Researcher: A loop glutamate on the target, an ABM domain-containing protein, meets both CDR2 and CDR3 of a nanobody, at a site that also spans helices and a strand.

The target sequence is: MIYEIALLPIHPTHVDTFTHAFAEVAPLLSRAKGHVSHVLAQGIESPHQFNLIVQWQTLEDHAPGFEASEDHQVFMAHLTPYFSEEPTVYHVQGGAFETHAPTSPGGARLDDNRPTP

The starting nanobody is: QVQLVESGGGSVQAGGSLRLSCAASGYTNVLFAMGWFRQAPGKEREGVAALSRMSGRTYYADSVKGRFTVSLDNAKNTVYLQMNSLKPEDTALYYCAARPSFYLDPLDPRLYTYWGQGTQVTVSA

Structure prediction before any mutation:
């Protein structure tokens, strides 16, 4: 399994709106061939620094697969106005995250205390 | 829908200079890195020089540092490679390439999406 790690520096004036901007184009990422899952996480030590972590089935599904697509062009065109400087992107290989619920099963949506929408 | 067209290759004596050009056309707004790669007969393609369009940062292989300069004309969507103090070992097919993202190694050819056809550079002793 491949993890894409994208370090996204965001303009301080856009930090409060970046998560919404990402949500508008996240379906383009989610429907990409070989996409498994992703998370957009905001930095705690550096709140202008966001991390986009994407699980891909293969490296080729991300680069060149998704990156050569029209969906990627729309995705990046929507997000690049938010970047304060160039992102840093790299890939790592690893297994899935471990979960610790074998004796305390999670709720219907993987968390037993999670509020319903 | 993205095309890259190289020009400016040719033959030159050692110590001479050439300037390569690469014109980008099509949907170029998302091409965040552009660069030059080369392949000599019987060798693997290697990174020569690259440029970030957002920061203007430039990157060079150790073998060309100080001799080659990469630059960009944003108005023409054209990247250049000025090659000075040319050596016979610089003889290769030179490719322009572009990428819609940035990676830790801007000279890794495996991470470039769009490629030109190549232009031959020959440096005679």
């Amino acid at each position: 399994m491949i993890y894409e790690i994208a370090l996204l520096p965001i303009h301080p004036t856009h930090v409060d709106t970046f998560t919404h901007a990402f949500a508008e184009v996240a379906p383009l990422l989610s429907r990409a061939k070989g996409h498994v899952s992703h998370v957009l996480a905001q930095g705690i030590e550096s709140p202008h620094q966001f991390n986009l972590i994407v699980q891909w089935q293969t490296l080729e599904d991300h680069a060149p697969g998704f990156e050569a697509s029209e969906d990627h062009q729309v995705f990046m065109a929507h997000l690049t106005p938010y970047f304060s400087e160039e992102p840093t992107v790299y890939h790592v290989q690893g297994g899935a995250f471990e979960t610790h619920a074998p004796t305390s099963p999670g709720g219907a949506r993987l968390d037993d205390n999670r509020p319903t929408p | 829908q993205v095309q890259l067209v190289e020009s400016g290759g040719g033959s030159v004596q050692a110590g001479g200079s050439l300037r390569l050009s690469c014109a980008a056309s099509g949907y170029t707004n998302v091409l965040f890195a552009m660069g030059w790669f080369r392949q000599a007969p019987g060798k693997e393609r290697e990174g020569v020089a690259a440029l970030s369009r957002m920061s203007g940062r430039t990157y060079y292989a150790d073998s060309v540092k100080g001799r080659f300069t990469v630059s960009l004309d944003n108005a023409k969507n054209t990247v250049y490679l000025q090659m000075n103090s040319l050596k016979p070992e610089d003889t290769a097919l030179y490719y322009c390439a572009a990428r819609p993202s940035f990676y830790l190694d801007p000279l890794d050819p495996r991470l470039y999406t769009y490629w030109g056809q190549g232009t031959q550079v020959t440096v005679s002793a």

How do they fit together?

Modeller: That glutamate is Glu86. CDR1 lies against the target's helical Gln73, Met76 and Thr80, while CDR3 pairs backbones with its strand at Val89 and reaches its Glu67. Numbering is sequential along each chain, without an antibody scheme. Every structure and effect on binding here is computed, not measured.

Researcher: What does V30L do in CDR1?

Modeller: It is computed to be unfavorable. Valine rests against the target's Gln73, and the longer leucine also reaches Ala77, so the contacts do not explain the setback. The starting design remains the template, the best so far, on which each variant is built.

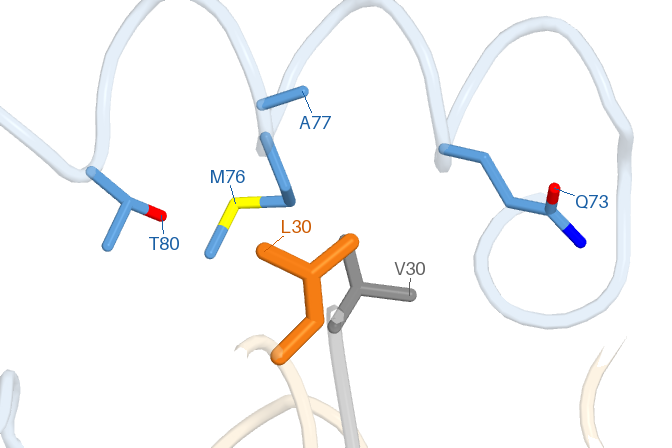
V30L near target Gln73 and Ala77, with the old side chain gray, the new one orange and target residues blue. In every panel, a dashed line is a polar contact in that particular model; the discussion ignores those that don't recur across predictions.

Researcher: And F102L in CDR3?

Modeller: That replacement is computed to be strongly unfavorable. The binder's Phe102 lies against target Glu86 and hydrogen-bonds to Val89, backbone to backbone. The leucine variant cannot be placed reliably, so the ring may help seat this loop.

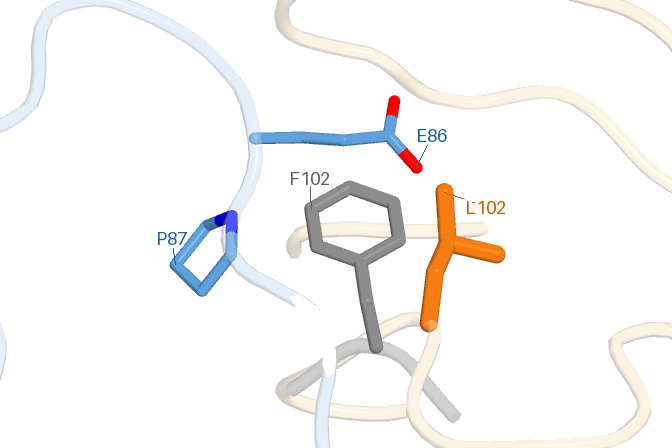
F102L laid onto the earlier design's pose, beside target Glu86 and Pro87.

Researcher: What about P106L, further along CDR3?

Modeller: It is computed to be strongly favorable and becomes the template. Neither residue touches the target consistently. Elsewhere, binder Val30 gains target Ala77, and binder Ser55 adds a backbone hydrogen bond to target Glu86, while binder Leu104 loses its backbone pairing with target Val89 and its contact with Tyr90. Removing proline's constraint may let the loop settle differently.

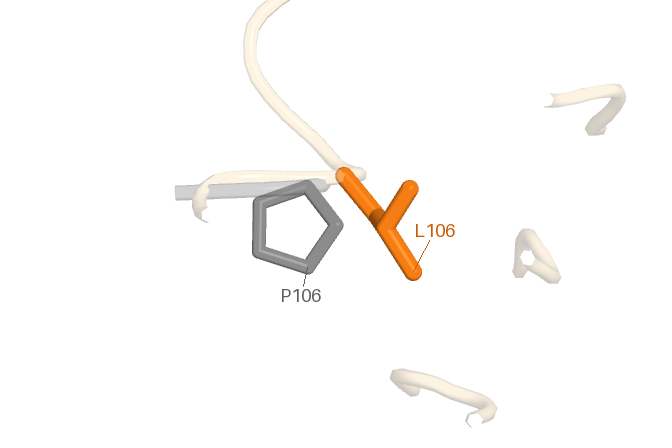
P106L, with no target residue close enough to draw.

Researcher: How does M54F fare in CDR2?

Modeller: The computed effect is about neutral, and methionine stays. Phenylalanine extends the contact from target Glu86 to Phe83 and Glu85, but binder Ser55 loses its backbone hydrogen bond to Glu86. These changes may cancel.

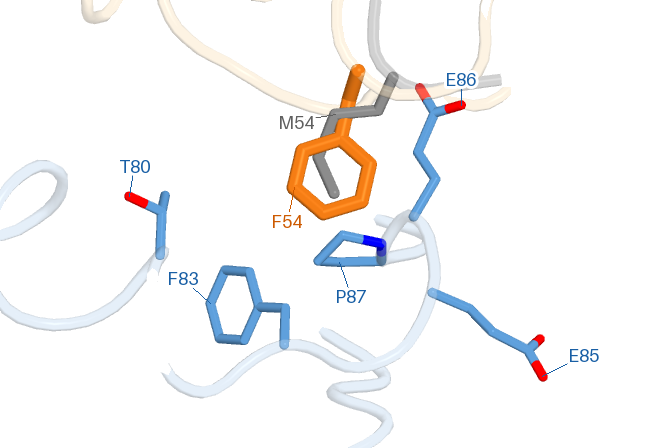
M54F beside target Phe83, Glu85 and Glu86.

Researcher: And S52T in the same loop?

Modeller: This is computed to be strongly unfavorable. Serine hydrogen-bonds to target Glu86, whereas threonine only rests against it. Binder Phe102 also loses target Met76, Glu86 and Pro87, although binder Phe32 gains contacts nearby. The added methyl may turn the hydroxyl away from the carboxylate.

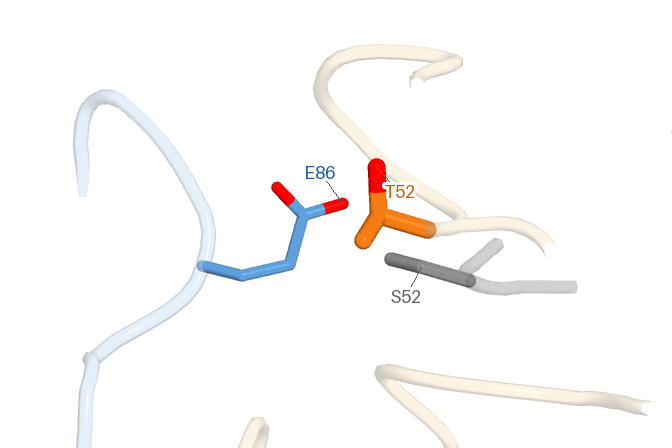
S52T beside target Glu86.

Researcher: What happens with L111Y in CDR3?

Modeller: Tyrosine is computed to be favorable and is carried forward. Leucine has no lasting contact, while the longer aromatic side chain reaches target Ala63, which plausibly accounts for the gain.

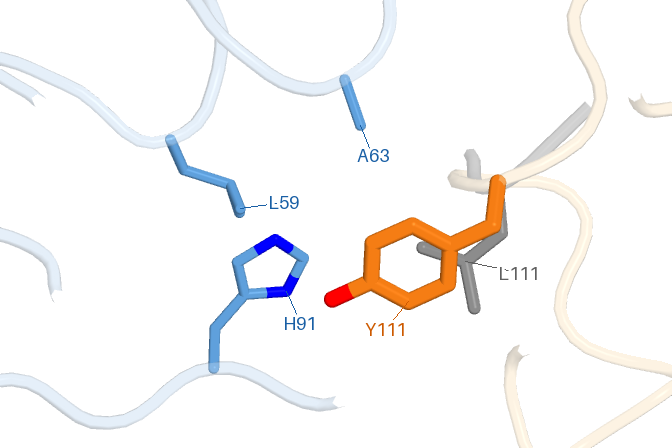
L111Y near target Leu59, Ala63 and His91.

Researcher: What if Y111I follows?

Modeller: The computed result is strongly unfavorable. Isoleucine gives up target Ala63, and binder Phe102 loses target Met76. Like leucine, it seems too short to bridge the gap.

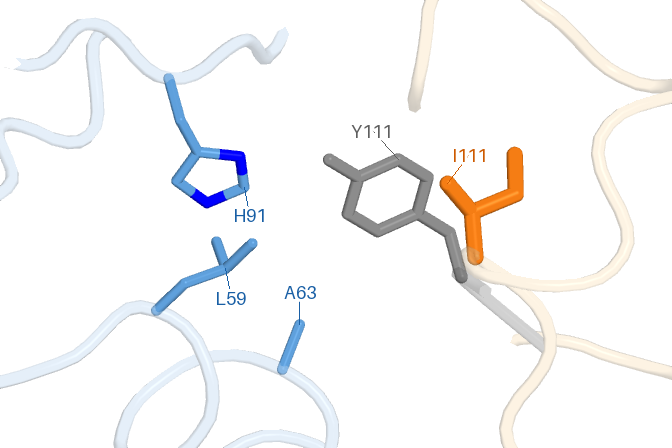
Y111I near target Leu59, Ala63 and His91.

Researcher: How about S52Q/S101R, across CDR2 and CDR3?

Modeller: Together they are computed to be strongly unfavorable. In the template, Ser52 hydrogen-bonds to target Glu86, and Ser101 grazes target Glu67. The variant has no dependable placement. Larger side chains may crowd the interface, but neither replacement can be blamed alone.

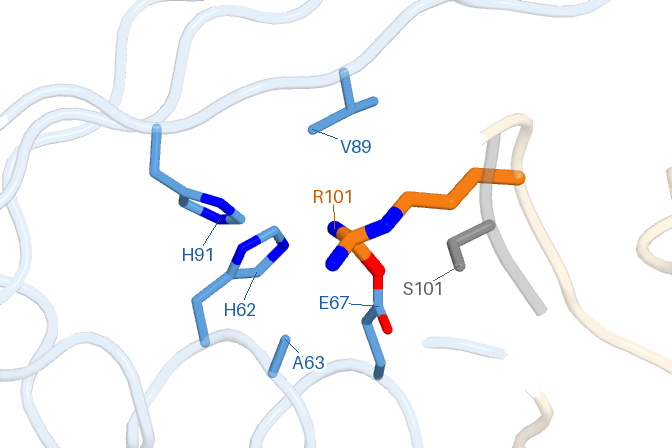
S101R near target His62, Glu67 and His91.

Researcher: And Y27F/F32G in CDR1?

Modeller: This pair is computed to be strongly unfavorable. Binder residue 27 still meets target Gln73, but glycine abandons the packing of Phe32 against target Met76 and Thr80. Binder Tyr111 also loses target Ala63. The missing ring is the likelier cause, though no variant isolates it.

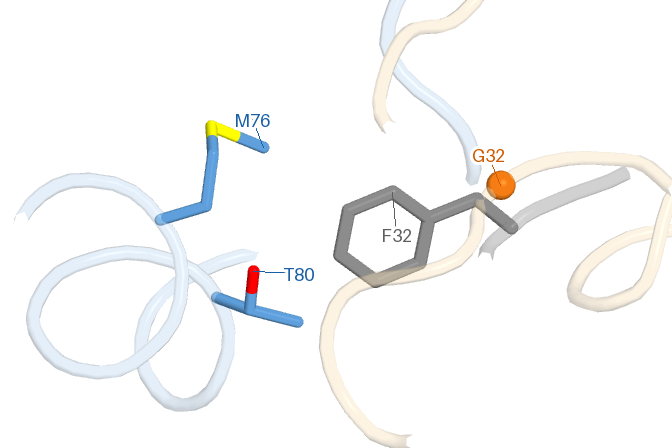
F32G beside target Met76 and Thr80.

Researcher: What does S52P do?

Modeller: Proline is computed to be strongly unfavorable. It touches target Glu86 but has no hydroxyl to donate serine's hydrogen bond, a likely reason for the cost. Contact between binder Tyr111 and target Ala63 disappears too.

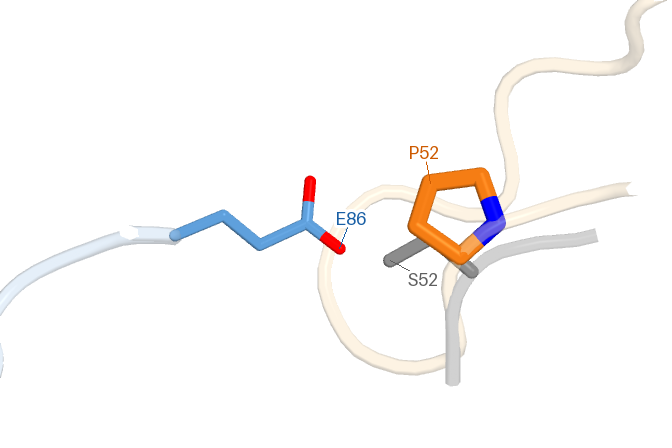
S52P beside target Glu86.

Researcher: How does F102L fare on the current template?

Modeller: Again it is computed to be strongly unfavorable. Here phenylalanine lies against target Met76, Glu86 and Pro87 while pairing backbones with Val89. Leucine once more leaves the binding arrangement uncertain, so the intervening replacements do not compensate.

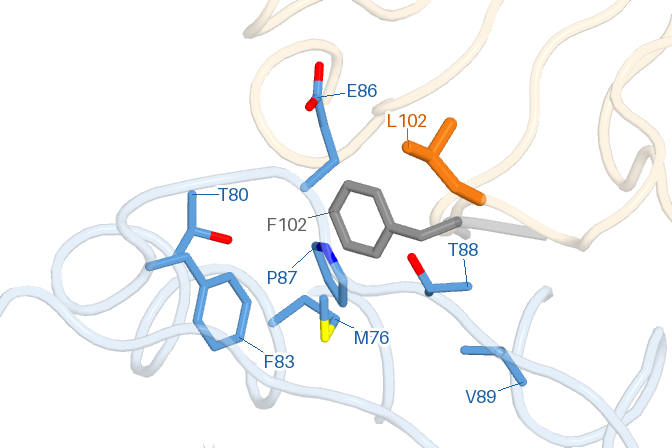
F102L among target Met76, Glu86, Pro87 and Val89.

Researcher: And S101N?

Modeller: That variant is computed to be unfavorable. Where serine only brushes target Glu67, asparagine packs against it and forms a hydrogen bond. Other contacts appear too, including a hydrogen bond from binder Tyr114 to target Gln73, but binder Tyr111 loses target Ala63. The contacts offer no clear explanation.

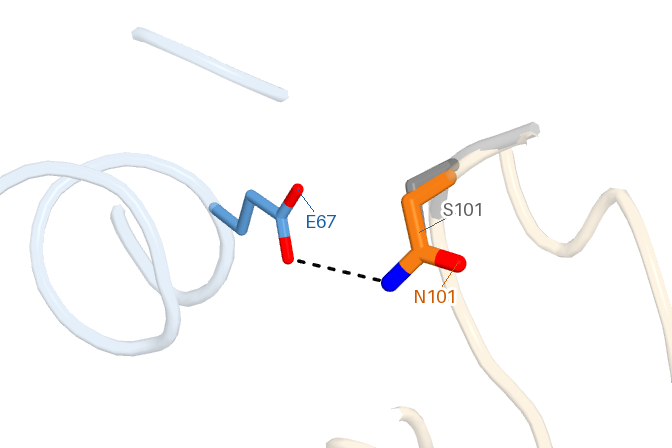
S101N beside target Glu67.

Researcher: What about F102I?

Modeller: Isoleucine is computed to be strongly unfavorable. It keeps target Glu86 and Val89 and adds a backbone hydrogen bond with Pro87, but loses the ring's packing against Met76 and Pro87. Binder Ser55 also loses a hydrogen bond to target Glu86. Taken with leucine, this suggests that hydrophobicity cannot substitute for a broad, flat ring.

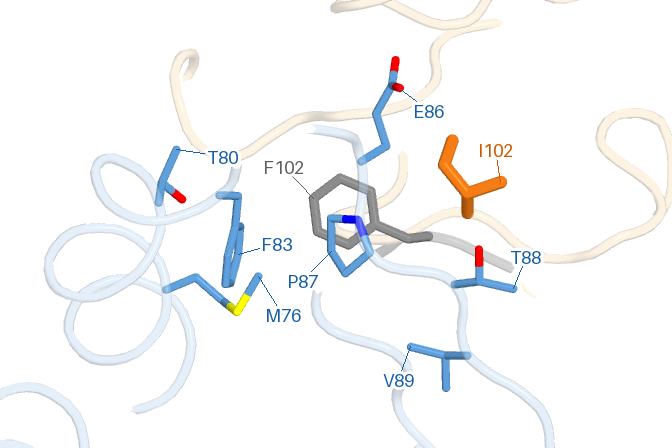
F102I among target Met76, Glu86, Pro87 and Val89.

Researcher: What comes of M54R?

Modeller: Its computed effect is strongly unfavorable. Arginine keeps methionine's contact with target Glu86, adds Glu85 and Phe83, and hydrogen-bonds to the Phe83 backbone, yet forms no salt bridge. Meanwhile binder Val30, Phe102 and Tyr111 lose target Gln73, Met76 and Ala63, respectively. The local gain may disturb the other loops.

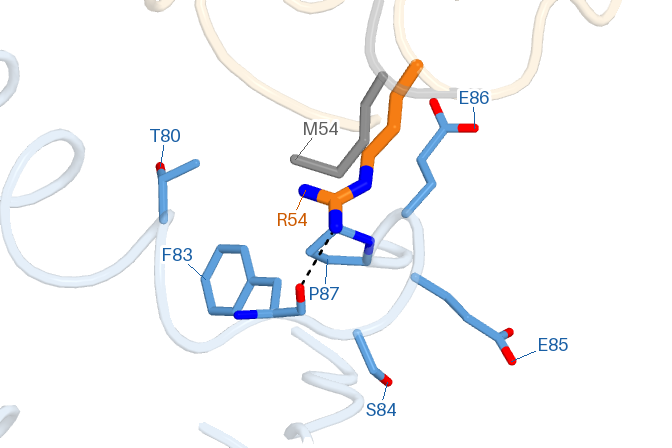
M54R beside target Phe83, Glu85 and Glu86.

Researcher: And P109E/T113I in CDR3?

Modeller: The pair is computed to be favorable, and both enter the template. Binder residue 109 has no persistent contact either way. Threonine at 113 meets target Ala68, while isoleucine also covers Pro64 and Glu67, whose aliphatic parts could suit a nonpolar side chain. Binder Arg57 gains a salt bridge with target Glu86, and binder Leu104 loses target Thr88. The credit cannot be divided between the replacements.

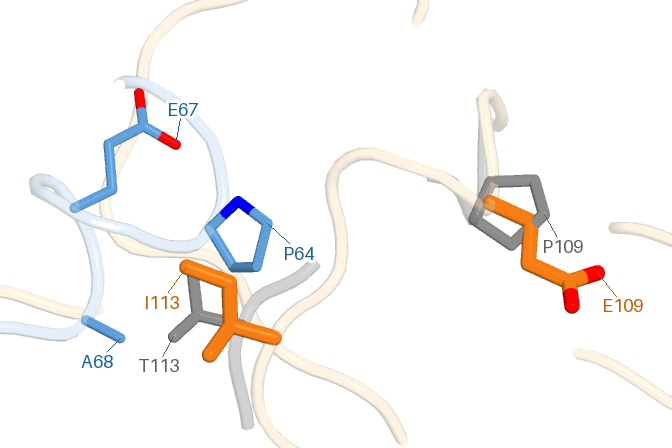
P109E/T113I, with target Pro64, Glu67 and Ala68.

Researcher: What does Y111V do now?

Modeller: Valine is computed to be strongly unfavorable. In this template, tyrosine touches target Ala63 and His91 and hydrogen-bonds to the histidine. Valine keeps none of this, again suggesting insufficient reach. The salt bridge from binder Arg57 to target Glu86 also goes, though one forms between binder Arg99 and target Glu67.

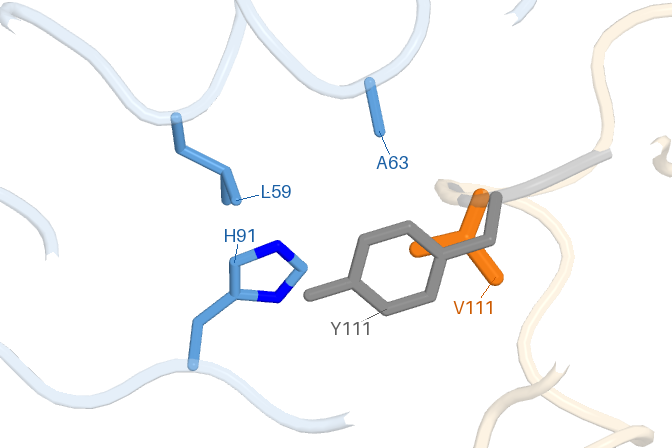
Y111V near target Leu59, Ala63 and His91.

Researcher: How about S52Y?

Modeller: It is computed to be strongly unfavorable. Tyrosine leans on target Glu86 without serine's hydrogen bond. Binder Met54 and Ser55 gain backbone hydrogen bonds to that glutamate, but Arg57 loses its salt bridge. As with threonine, having a hydroxyl seems insufficient without serine's size and geometry.

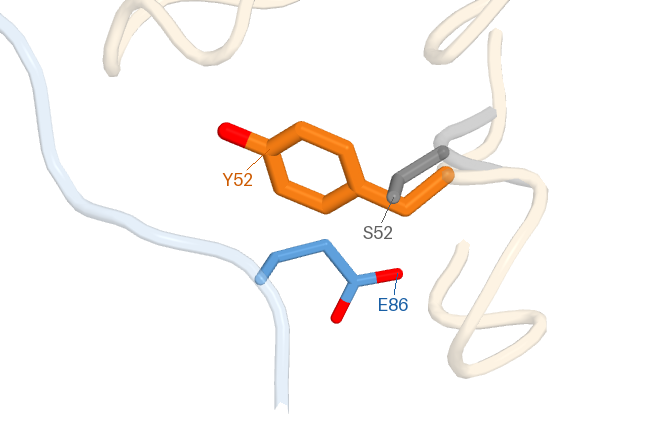
S52Y beside target Glu86.

Researcher: And Y27G in CDR1?

Modeller: That is computed to be about neutral, so the template keeps tyrosine. Packing against target Gln73 dwindles to a faint touch, while binder Val30 gains target Ala77. This ring apparently contributes little that cannot be made up.

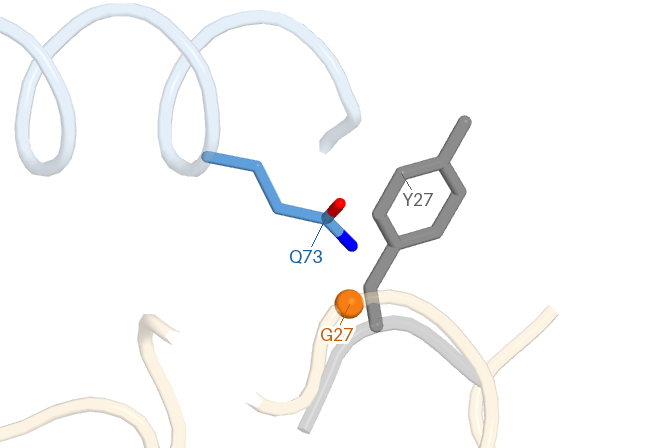
Y27G beside target Gln73.

Researcher: Which design is best overall?

Modeller: The one carrying P106L/P109E/L111Y/T113I. It is computed to be strongly favorable relative to the start, with a confidently predicted interface.

Its sequence is: QVQLVESGGGSVQAGGSLRLSCAASGYTNVLFAMGWFRQAPGKEREGVAALSRMSGRTYYADSVKGRFTVSLDNAKNTVYLQMNSLKPEDTALYYCAARPSFYLDLLDERYYIYWGQGTQVTVSA

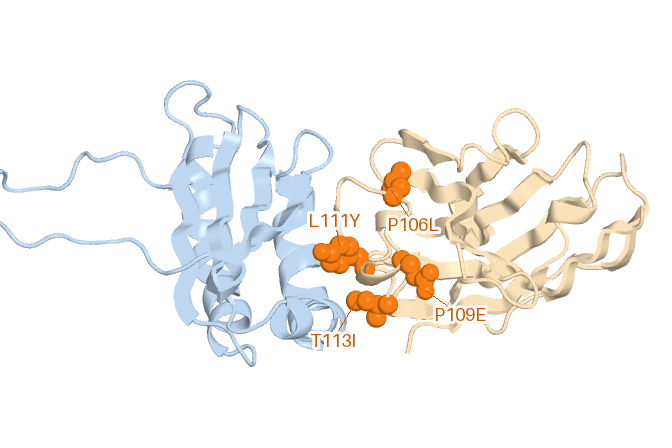
The final complex, with the target pale blue, the binder pale orange and side chains that differ from the start as orange spheres.

Researcher: What does this target want from a binder?

Modeller: The predictions favor polar partners around target Glu86: a small hydrogen-bond donor at binder Ser52, accompanied by Ser55 and the positive Arg57. They favor aromatic rings in CDR3, with binder Phe102 against target Met76 and Pro87, its backbone paired with Val89, and binder Tyr111 reaching target Ala63 and His91. Leucine is preferred to proline at binder position 106, apparently indirectly. Nonpolar packing by binder Phe32 and Ile113 looks useful, though the evidence comes from paired replacements.

On the binder, the predictions argue against threonine, proline or tyrosine at 52, aliphatic side chains at 102 or 111, arginine at 54, and the larger residues tried at 30 and 101. An added contact is no guarantee of better predicted binding, especially when other loops lose theirs.